# Antibody Fv substitutions against Escherichia coli protein Rof

Target, Rof: MNDTYQPINCDDYDNLELACQHHLMLTLELKDGEKLQAKASDLVSRKNVEYLVVEAAGETRELRLDKITSFSHPEIGTVVVSES

Starting Fv: VH: QVQLVESGGGVVRPGRSLRLSCAASGFIFRRKNMNWVRQAPGKGLEWVAYIKHDGSEKYYRDSVKGRFTISRDDSKNTLYLQMNSLRTEDTAVYYCARDQKKLGENGKTGYTMGVWGLGTTVTVSS VL: DIVMTQSPLSLSVTPGEPASISCRSSQSLVNSKGNNLLDWYLQKPGHSPQLLIYLASDRESGVPDRFSGSGSGTEYTLKISRVEAEDVGVYYCMQLLQRPYTFGQGTKLEIK

This is the structural model for those sequences.
């Protein structure tokens, strides 16, 4: 059982940050199979675990970066998240 | 509230050393490439040094190579500039600046220095 | 090193009138993807530099739309359509194509 946070690749992180800066509506696929559309709003770190803060349907969620399979937007394309 | 605050400036004689610090807050420091930029009194901006986010690459302007060392301590969210063998022409306000990936029209991207510190003054004089 | 040359080095402008600053590089600033790696910065009196324009023509968040950047290759222009008192300071272009990163000499803008 490995739920230890594994940092994602920096280019993938930079694309998420860019999405937050421009408030992009992302199509996200999570490792548990969940698919959602959510507005990227921030990147935060707590105890060295990194999260994407998103807004969907009026609710705020925090998604661990290493639990994201992929994210996409027409301006950035599709990014399959990889380990660093 | 993204912030960069420099410290460690002062007045020193030629040949001496100073170490500048740049304290970062409001962002994930270990993800960011960092720069030092300086400005001599009444003069323009001059890029000094760069360090990659993982510390694996460092670059310097020629006039400081061998005398200045850029470094980072991610556990303290701090960027450093060790300045040895200081000369009068090193007199300047020193800024730290963070690289930032930007999205432009038509999906173009690039890095820019989007966040600047407040600056710390170094004076090298006899 | 890429040499960046600004002109004019000083401008005195009546409020409400346009201003134009040019920046010429000693070699093309276009990268392999076709992007122009040229920034414009403003340093207001007593302050740190602040980003105005990136990628030659894109405005940074919070920058008024009276500021515009244009150009490609070796020639770039910053225009202010109607100068306001808050626009005073020194304007710098900077190339980010290759290290060492280099700035123009600066253009001081004053109100007449």
């Amino acid at each position: 059982m490995n739920d230890t946070y594994q940092p994602i690749n920096c280019d993938d992180y930079d694309n998420l940050e860019l999405a937050c800066q421009h408030h992009l509506m992302l199509t996200l696929e999570l490792k548990d199979g969940e698919k959602l559309q959510a507005k990227a709003s921030d990147l935060v770190s707590r105890k060295n675990v990194e999260y994407l803060v998103v807004e969907a349907a009026g609710e705020t969620r925090e998604l661990r970066l290493d639990k994201i399979t992929s994210f996409s937007h027409p301006e950035i394309g599709t990014v399959v998240v990889s380990e660093s | 509230q993204v912030q960069l605050v420099e410290s460690g400036g002062g007045v020193v004689r030629p040949g001496r050393s100073l170490r500048l610090s740049c304290a970062a807050s409001g962002f994930i420091f270990r993800r960011k490439n960092m720069n030092w930029v300086r400005q001599a009194p009444g003069k323009g901006l001059e890029w000094v040094a760069y360090i990659k986010h993982d510390g694996s690459e460092k670059y310097y302007r020629d006039s400081v190579k061998g005398r200045f060392t850029i470094s980072r301590d991610d556990s303290k969210n701090t960027l450093y500039l060790q300045m040895n063998s200081l000369r009068t022409e090193d007199t300047a306000v020193y800024y730290c600046a963070r690289d930032q990936k930007k999205l432009g029209e038509n999906g173009k991207t690039g890095y820019t220095m989007g966040v600047w510190g407040l600056g710390t003054t170094v004076t090298v004089s006899s | 090193d890429i040499v960046m040359t600004q002109s004019p080095l000083s401008l005195s402008v009546t409020p409400g009138e346009p201003a134009s600053i040019s920046c010429r590089s000693s070699q093309s600033l276009v990268n392999s993807k076709g992007n122009n790696l040229l920034d414009w910065y403003l340093q207001k009196p007593g302050h740190s530099p602040q980003l105005l324009i990136y990628l030659a023509s894109d405005r940074e968040s919070g920058v008024p739309d009276r500021f515009s950047g244009s150009g490609s290759g070796t020639e770039y222009t910053l225009k202010i359509s109607r100068v306001e008192a808050e626009d005073v300071g020194v304007y710098y272009c900077m190339q980010l194509l290759q290290r060492p990163y280099t700035f123009g000499q600066g253009t001081k803008l004053e109100i007449k």

The site centres on a helical stretch of Rof from Cys10 to His22, where acidic Asp11, Asp14 and Glu17 lie among Tyr13, Asn15, Leu18 and Gln21. Loop residues Pro7, Ile8 and Glu75 and strand residue Glu50 extend this surface.

Binder residues carry H: for the heavy chain or L: for the light chain, and unprefixed residues belong to Rof. Numbering is sequential along each chain. All structures and outcomes here are computed predictions, not measurements. Each trial modifies the reference, the best design so far, and is compared with it.

## Trial 1: H:R31K + H:K101L + H:G104E

In CDR-H1, H:Arg31 hydrogen-bonds to the Ile8 backbone, rests against Tyr13 and forms a salt bridge with Glu50. In CDR-H3, H:Lys101 lies along Asp14 and Leu18 and hydrogen-bonds to Asn15, while H:Gly104 grazes Glu75.

The variant ranks far worse and is dropped. With no reliable pose, its contacts cannot be read. Removing a positive charge and adding a negative one probably suits this acidic surface poorly, and lysine may not reproduce arginine's bonding.

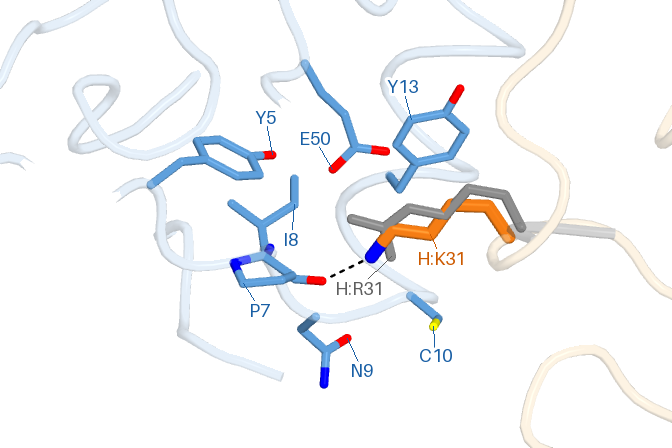
H:R31K near Ile8, Tyr13 and Glu50, with the old side chain gray, the new one orange and target residues blue. Throughout, dashed lines are the polar contacts of just the one model drawn; only those that persist from model to model count as bonds in the text.

## Trial 2: H:R31H + H:Q100H + H:Y111H

Histidine replaces H:Arg31, the partner of Ile8, Tyr13 and Glu50, and two CDR-H3 residues. H:Gln100 brushes Gln21, and H:Tyr111 leans on Asp14 and hydrogen-bonds to it.

This design ranks far worse, so the starting Fv remains the reference. The pose is too uncertain to interpret. Histidine is shorter than arginine and mostly neutral, making it an unlikely stand-in at Glu50, though any of the three substitutions could contribute.

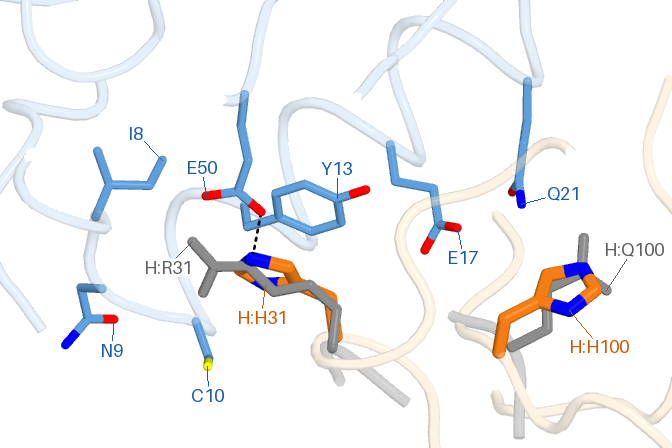
H:R31H + H:Q100H with target Ile8, Tyr13, Gln21 and Glu50.

## Trial 3: H:H53Y + H:G114A + L:L97I

H:His53 in CDR-H2 sits against Cys10. Neither H:Gly114 in CDR-H3 nor L:Leu97 in CDR-L3 keeps contact with Rof.

The ranking is essentially unchanged, and the reference stays. H:Tyr53 still meets Cys10, the other two positions remain off the interface, and H:Gln100 gains a hydrogen bond to Gln21. One aromatic ring seems to serve much like another here.

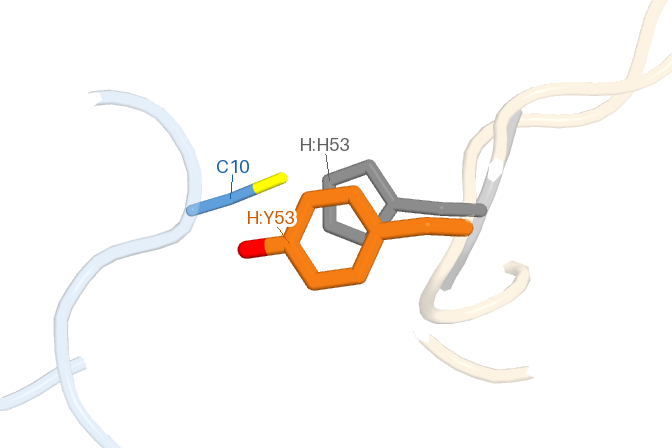
H:H53Y beside target Cys10.

## Trial 4: H:I28T + H:M113L + L:R99Y

H:Ile28 in CDR-H1 nestles against Tyr13, Val44 and Ser45. H:Met113 in CDR-H3 and L:Arg99 in CDR-L3 have no lasting target contacts.

The combination ranks worse and is set aside. H:Thr28 only skims Tyr13, Ser45 and Glu50, and the other new residues find no partner. Lost hydrophobic packing is a plausible cause, although indirect effects of the other substitutions remain possible.

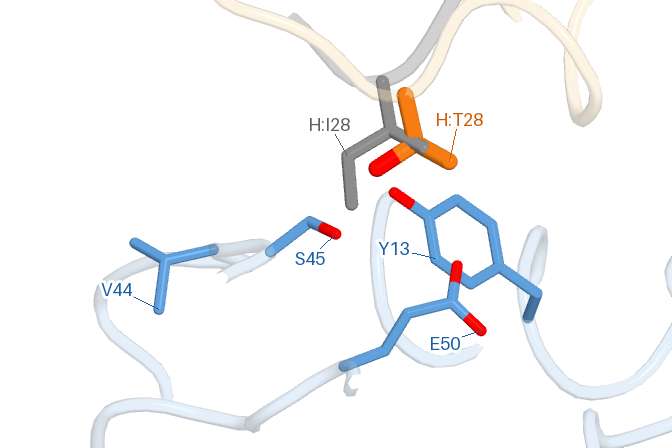
H:I28T with target Tyr13, Val44, Ser45 and Glu50.

## Trial 5: H:H53A

This substitution trims the H:His53 ring, which contacts Cys10, to a methyl group.

The design ranks better and becomes the reference. H:Ala53 retains the Cys10 contact, H:Lys52 and H:Asp54 now join it, and H:Lys52 forms a salt bridge with Asp11. Meanwhile, H:Ile28 loses its packing. The small side chain probably lets CDR-H2 settle closer than histidine or tyrosine allows.

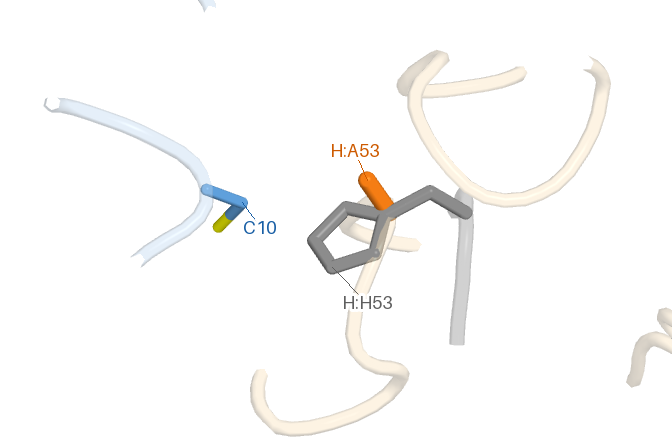
H:H53A beside target Cys10.

## Trial 6: H:R30W

In the reference, H:Arg30 of CDR-H1 hydrogen-bonds to Ser45 and pairs with the charge of Glu50.

Tryptophan ranks about level and is not kept. Its ring lies against Pro7 and Glu50, while H:Arg31 adds packing with Ile8 and H:Leu103 with Leu24. The new packing appears to compensate for the lost polar bonds.

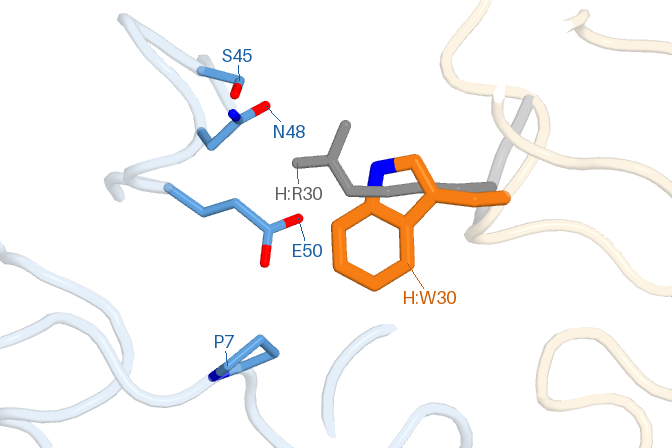
H:R30W among target Pro7, Ser45, Asn48 and Glu50.

## Trial 7: H:K32N + H:K52V + H:L103H

H:Lys32 in CDR-H1 forms a salt bridge with Glu17, and H:Lys52 forms one with Asp11 while touching Cys10. H:Leu103 in CDR-H3 covers Leu18 and His22.

The result ranks far worse and is discarded. The pose shifts, H:Asn32 and H:Val52 disengage, and H:Lys101 loses Asn15 and Leu18. H:His103 keeps Leu18 and makes backbone hydrogen bonds with Gln21 and His22. Losing two salt bridges to the helix likely outweighs these bonds and some renewed packing by H:Ile28.

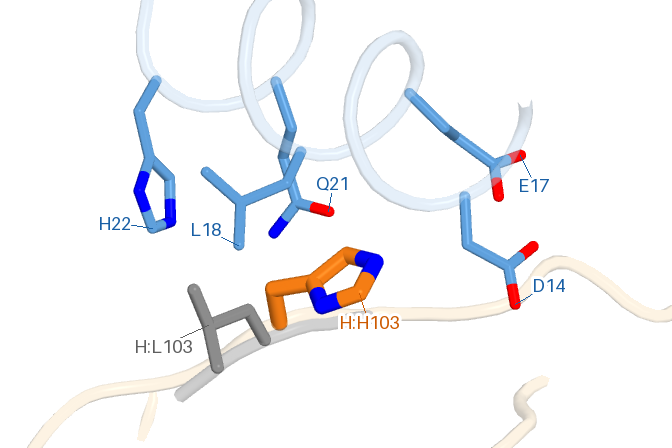
H:L103H near target Leu18, Gln21 and His22, with the old binder laid onto the new pose.

## Trial 8: H:R30W + H:Q100E + H:G114A

H:Arg30 bonds to Ser45 and Glu50, H:Gln100 lightly touches Gln21, and H:Gly114 has no steady partner on Rof.

Together the substitutions rank better, and all three enter the reference. H:Trp30 rests on Pro7 and Glu50, H:Glu100 hydrogen-bonds to Gln21, and H:Ala114 stays out of contact. Because H:R30W alone is neutral, the gain seems to require at least one CDR-H3 change. Glutamate can accept a hydrogen bond from the Gln21 amide, and alanine may stiffen the loop's base.

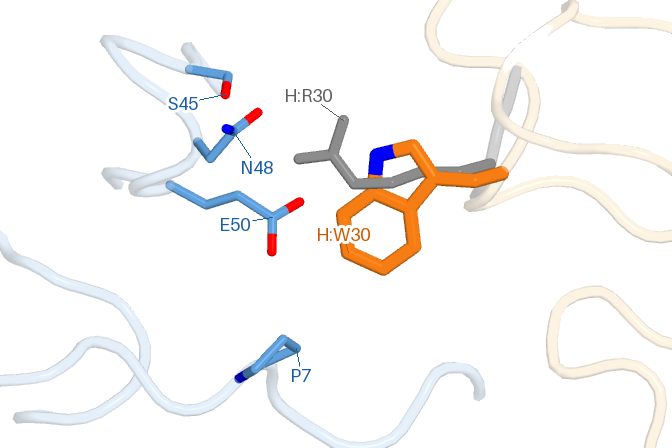
H:R30W with target Pro7, Ser45, Asn48 and Glu50.

## Trial 9: H:E105P + H:N106G + H:M113L

H:Glu105, H:Asn106 and H:Met113 all lie in CDR-H3, and none touches Rof consistently.

The variant ranks about the same, leaving the reference in place. H:Pro105 and H:Gly106 just reach Glu75, while H:Leu113 remains clear of the target. Such marginal contacts probably add little.

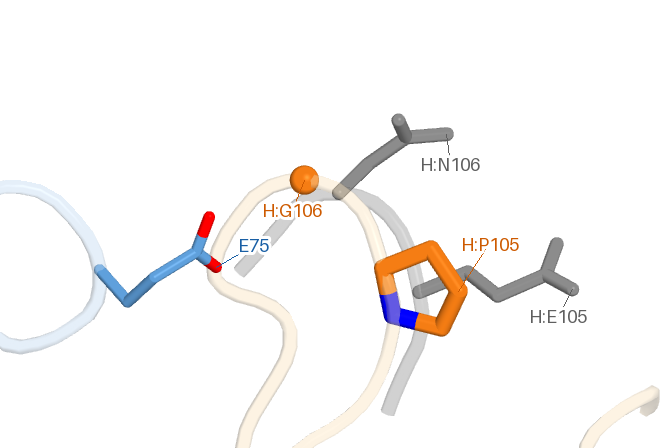
H:E105P + H:N106G near target Glu75.

## Trial 10: H:E105P + H:N106G + H:T112S

The same pair now accompanies a substitution at H:Thr112, also in CDR-H3. None of the three old residues holds a target contact.

This version ranks slightly better and is carried forward. H:Pro105 and H:Gly106 again graze Glu75, H:Ser112 has no steady contact, and H:Glu100 loses its hydrogen bond to Gln21. The contacts do not explain the small gain, which might reflect loop shape.

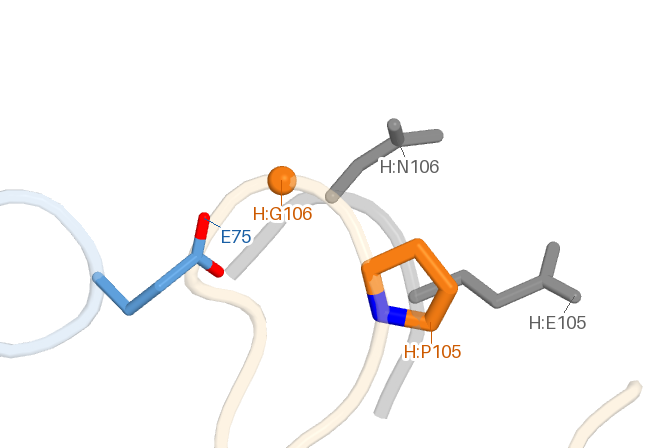
H:E105P + H:N106G beside target Glu75.

## Trial 11: H:R31F + H:K32N + H:K101I

Three basic residues become neutral. H:Arg31 engages Ile8, Tyr13 and Glu50, H:Lys32 pairs with Glu17, and H:Lys101 spans Asp14, Asn15 and Leu18.

The design ranks far worse, and the reference holds. No dependable pose emerges. The likely reason is that the replacements cannot complement the site's negative charge, but their separate effects are unknown.

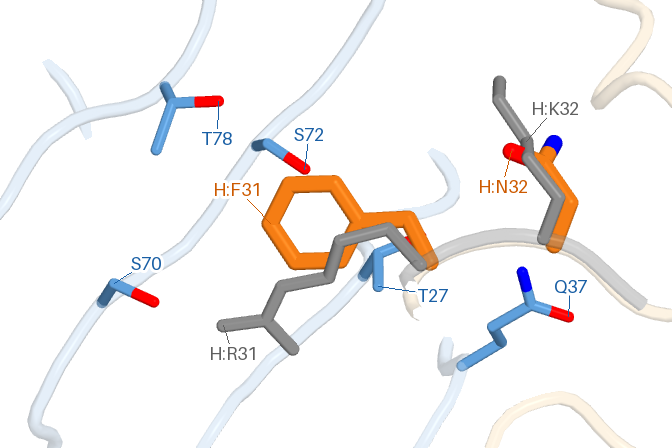
H:R31F + H:K32N with target Thr27, Gln37, Ser70, Ser72 and Thr78, the old binder laid onto the new pose.

## Trial 12: H:A53H + H:P105E + L:S32K

H:Ala53, against Cys10, and H:Pro105, at the edge of Glu75, return to their starting identities. L:Ser32 in CDR-L1 has no regular target contact.

The set ranks worse and is not adopted. H:His53 touches Cys10, but H:Lys52 loses both Cys10 and its Asp11 salt bridge, and CDR-H1 packing rearranges. H:Glu105 and L:Lys32 make no steady contact. This mirrors trial 5 and supports the inference that a ring at H:53 holds its neighbour away.

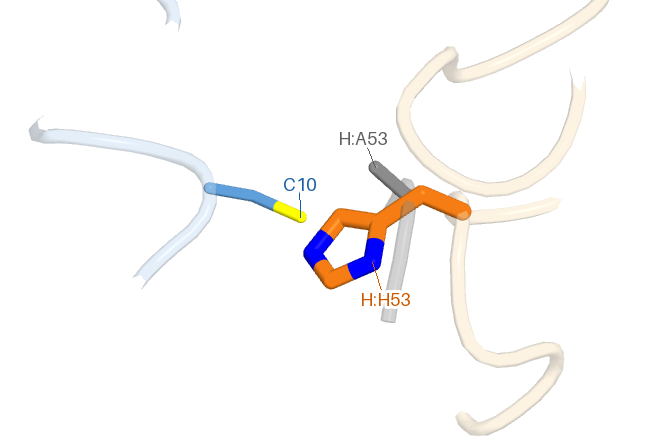
H:A53H beside target Cys10.

## Trial 13: H:W30R + H:E100Q + H:P105E

These reversions replace H:Trp30, which lies on Pro7 and Glu50, and H:Glu100 and H:Pro105, which brush Gln21 and Glu75 respectively.

They rank worse, so the reference is retained. H:Arg30 regains its bonds to Ser45 and Glu50, and H:Gln100 hydrogen-bonds to Glu17 and Gln21. However, H:Glu105 is out of contact and H:Gly107 loses a backbone hydrogen bond to Glu75. Repulsion between H:Glu105 and Glu75 could contribute, though no variant isolates it.

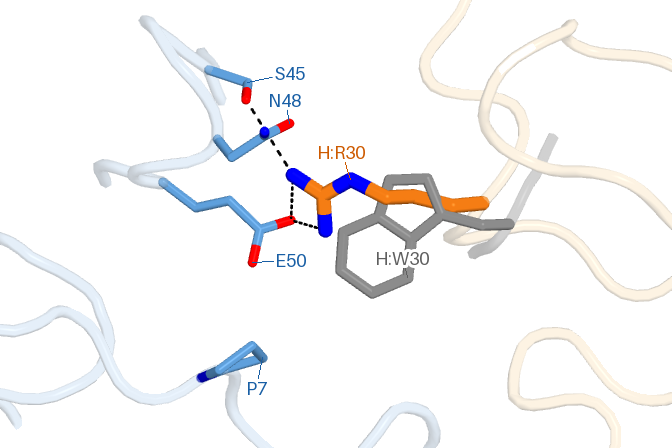
H:W30R among target Pro7, Ser45, Asn48 and Glu50.

## Trial 14: H:K101Y + H:G107R + H:Y111Q

Within CDR-H3, H:Lys101 contacts Asp14, Asn15 and Leu18, H:Gly107 has its backbone bond to Glu75, and H:Tyr111 both covers and hydrogen-bonds to Asp14.

The variant ranks far worse and is rejected. H:Tyr101 touches the same residues without the Asn15 hydrogen bond, and H:Gln111 keeps the Asp14 bond without the packing. H:Arg107 retains the Glu75 bond and adds one to the Pro74 backbone, while H:Lys52 and H:Asp54 leave Cys10. Losing charge and aromatic packing around Asp14 may cost more than the new contacts return.

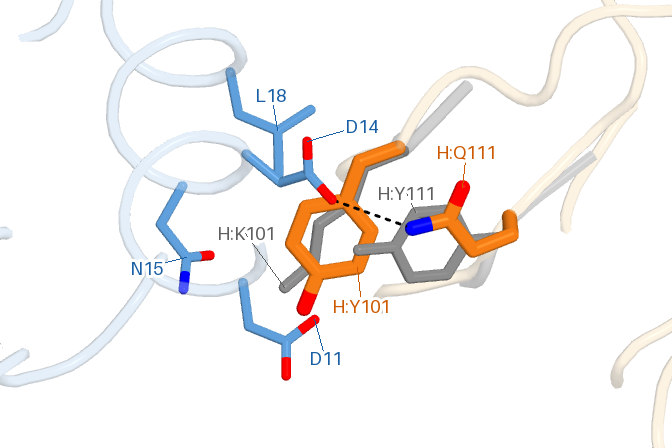
H:K101Y + H:Y111Q with target Asp11, Asp14, Asn15 and Leu18.

## The resulting design

The overall best design comes from trial 10 and carries H:R30W + H:H53A + H:Q100E + H:E105P + H:N106G + H:T112S + H:G114A. It ranks far better than the start, and its interface is predicted with confidence.

Final Fv: VH: QVQLVESGGGVVRPGRSLRLSCAASGFIFWRKNMNWVRQAPGKGLEWVAYIKADGSEKYYRDSVKGRFTISRDDSKNTLYLQMNSLRTEDTAVYYCARDEKKLGPGGKTGYSMAVWGLGTTVTVSS VL: DIVMTQSPLSLSVTPGEPASISCRSSQSLVNSKGNNLLDWYLQKPGHSPQLLIYLASDRESGVPDRFSGSGSGTEYTLKISRVEAEDVGVYYCMQLLQRPYTFGQGTKLEIK

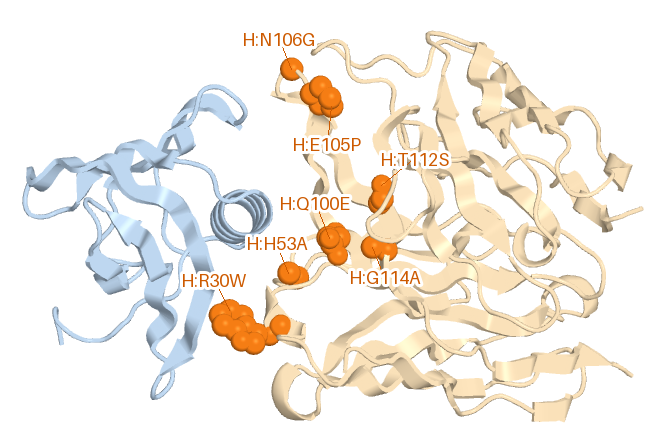
The whole final complex, with Rof pale blue, the binder pale orange and side chains that differ from the start as orange spheres.

## What Rof wants from a binder

The predictions favor a heavy-chain interface that meets Rof's acids with long basic side chains: H:Arg31 at Glu50, H:Lys32 at Glu17, H:Lys52 at Asp11 and H:Lys101 beside Asp14 and Asn15. Around these, they favor hydrophobic H:Leu103 on Leu18 and His22, an aromatic hydrogen-bond donor at H:Tyr111, and the H:Gly107 backbone bond to Glu75. These positions change only in groups, so their individual importance is inferred.

The clearest single preference is for small alanine at H:53, which appears to let CDR-H2 close around Cys10. H:30 accepts arginine or tryptophan, and the remaining gains come with combinations that include peripheral CDR-H3 substitutions.

The predictions argue against neutralizing the basic residues, placing a ring at H:53 and, more tentatively, putting acidic side chains near Glu75.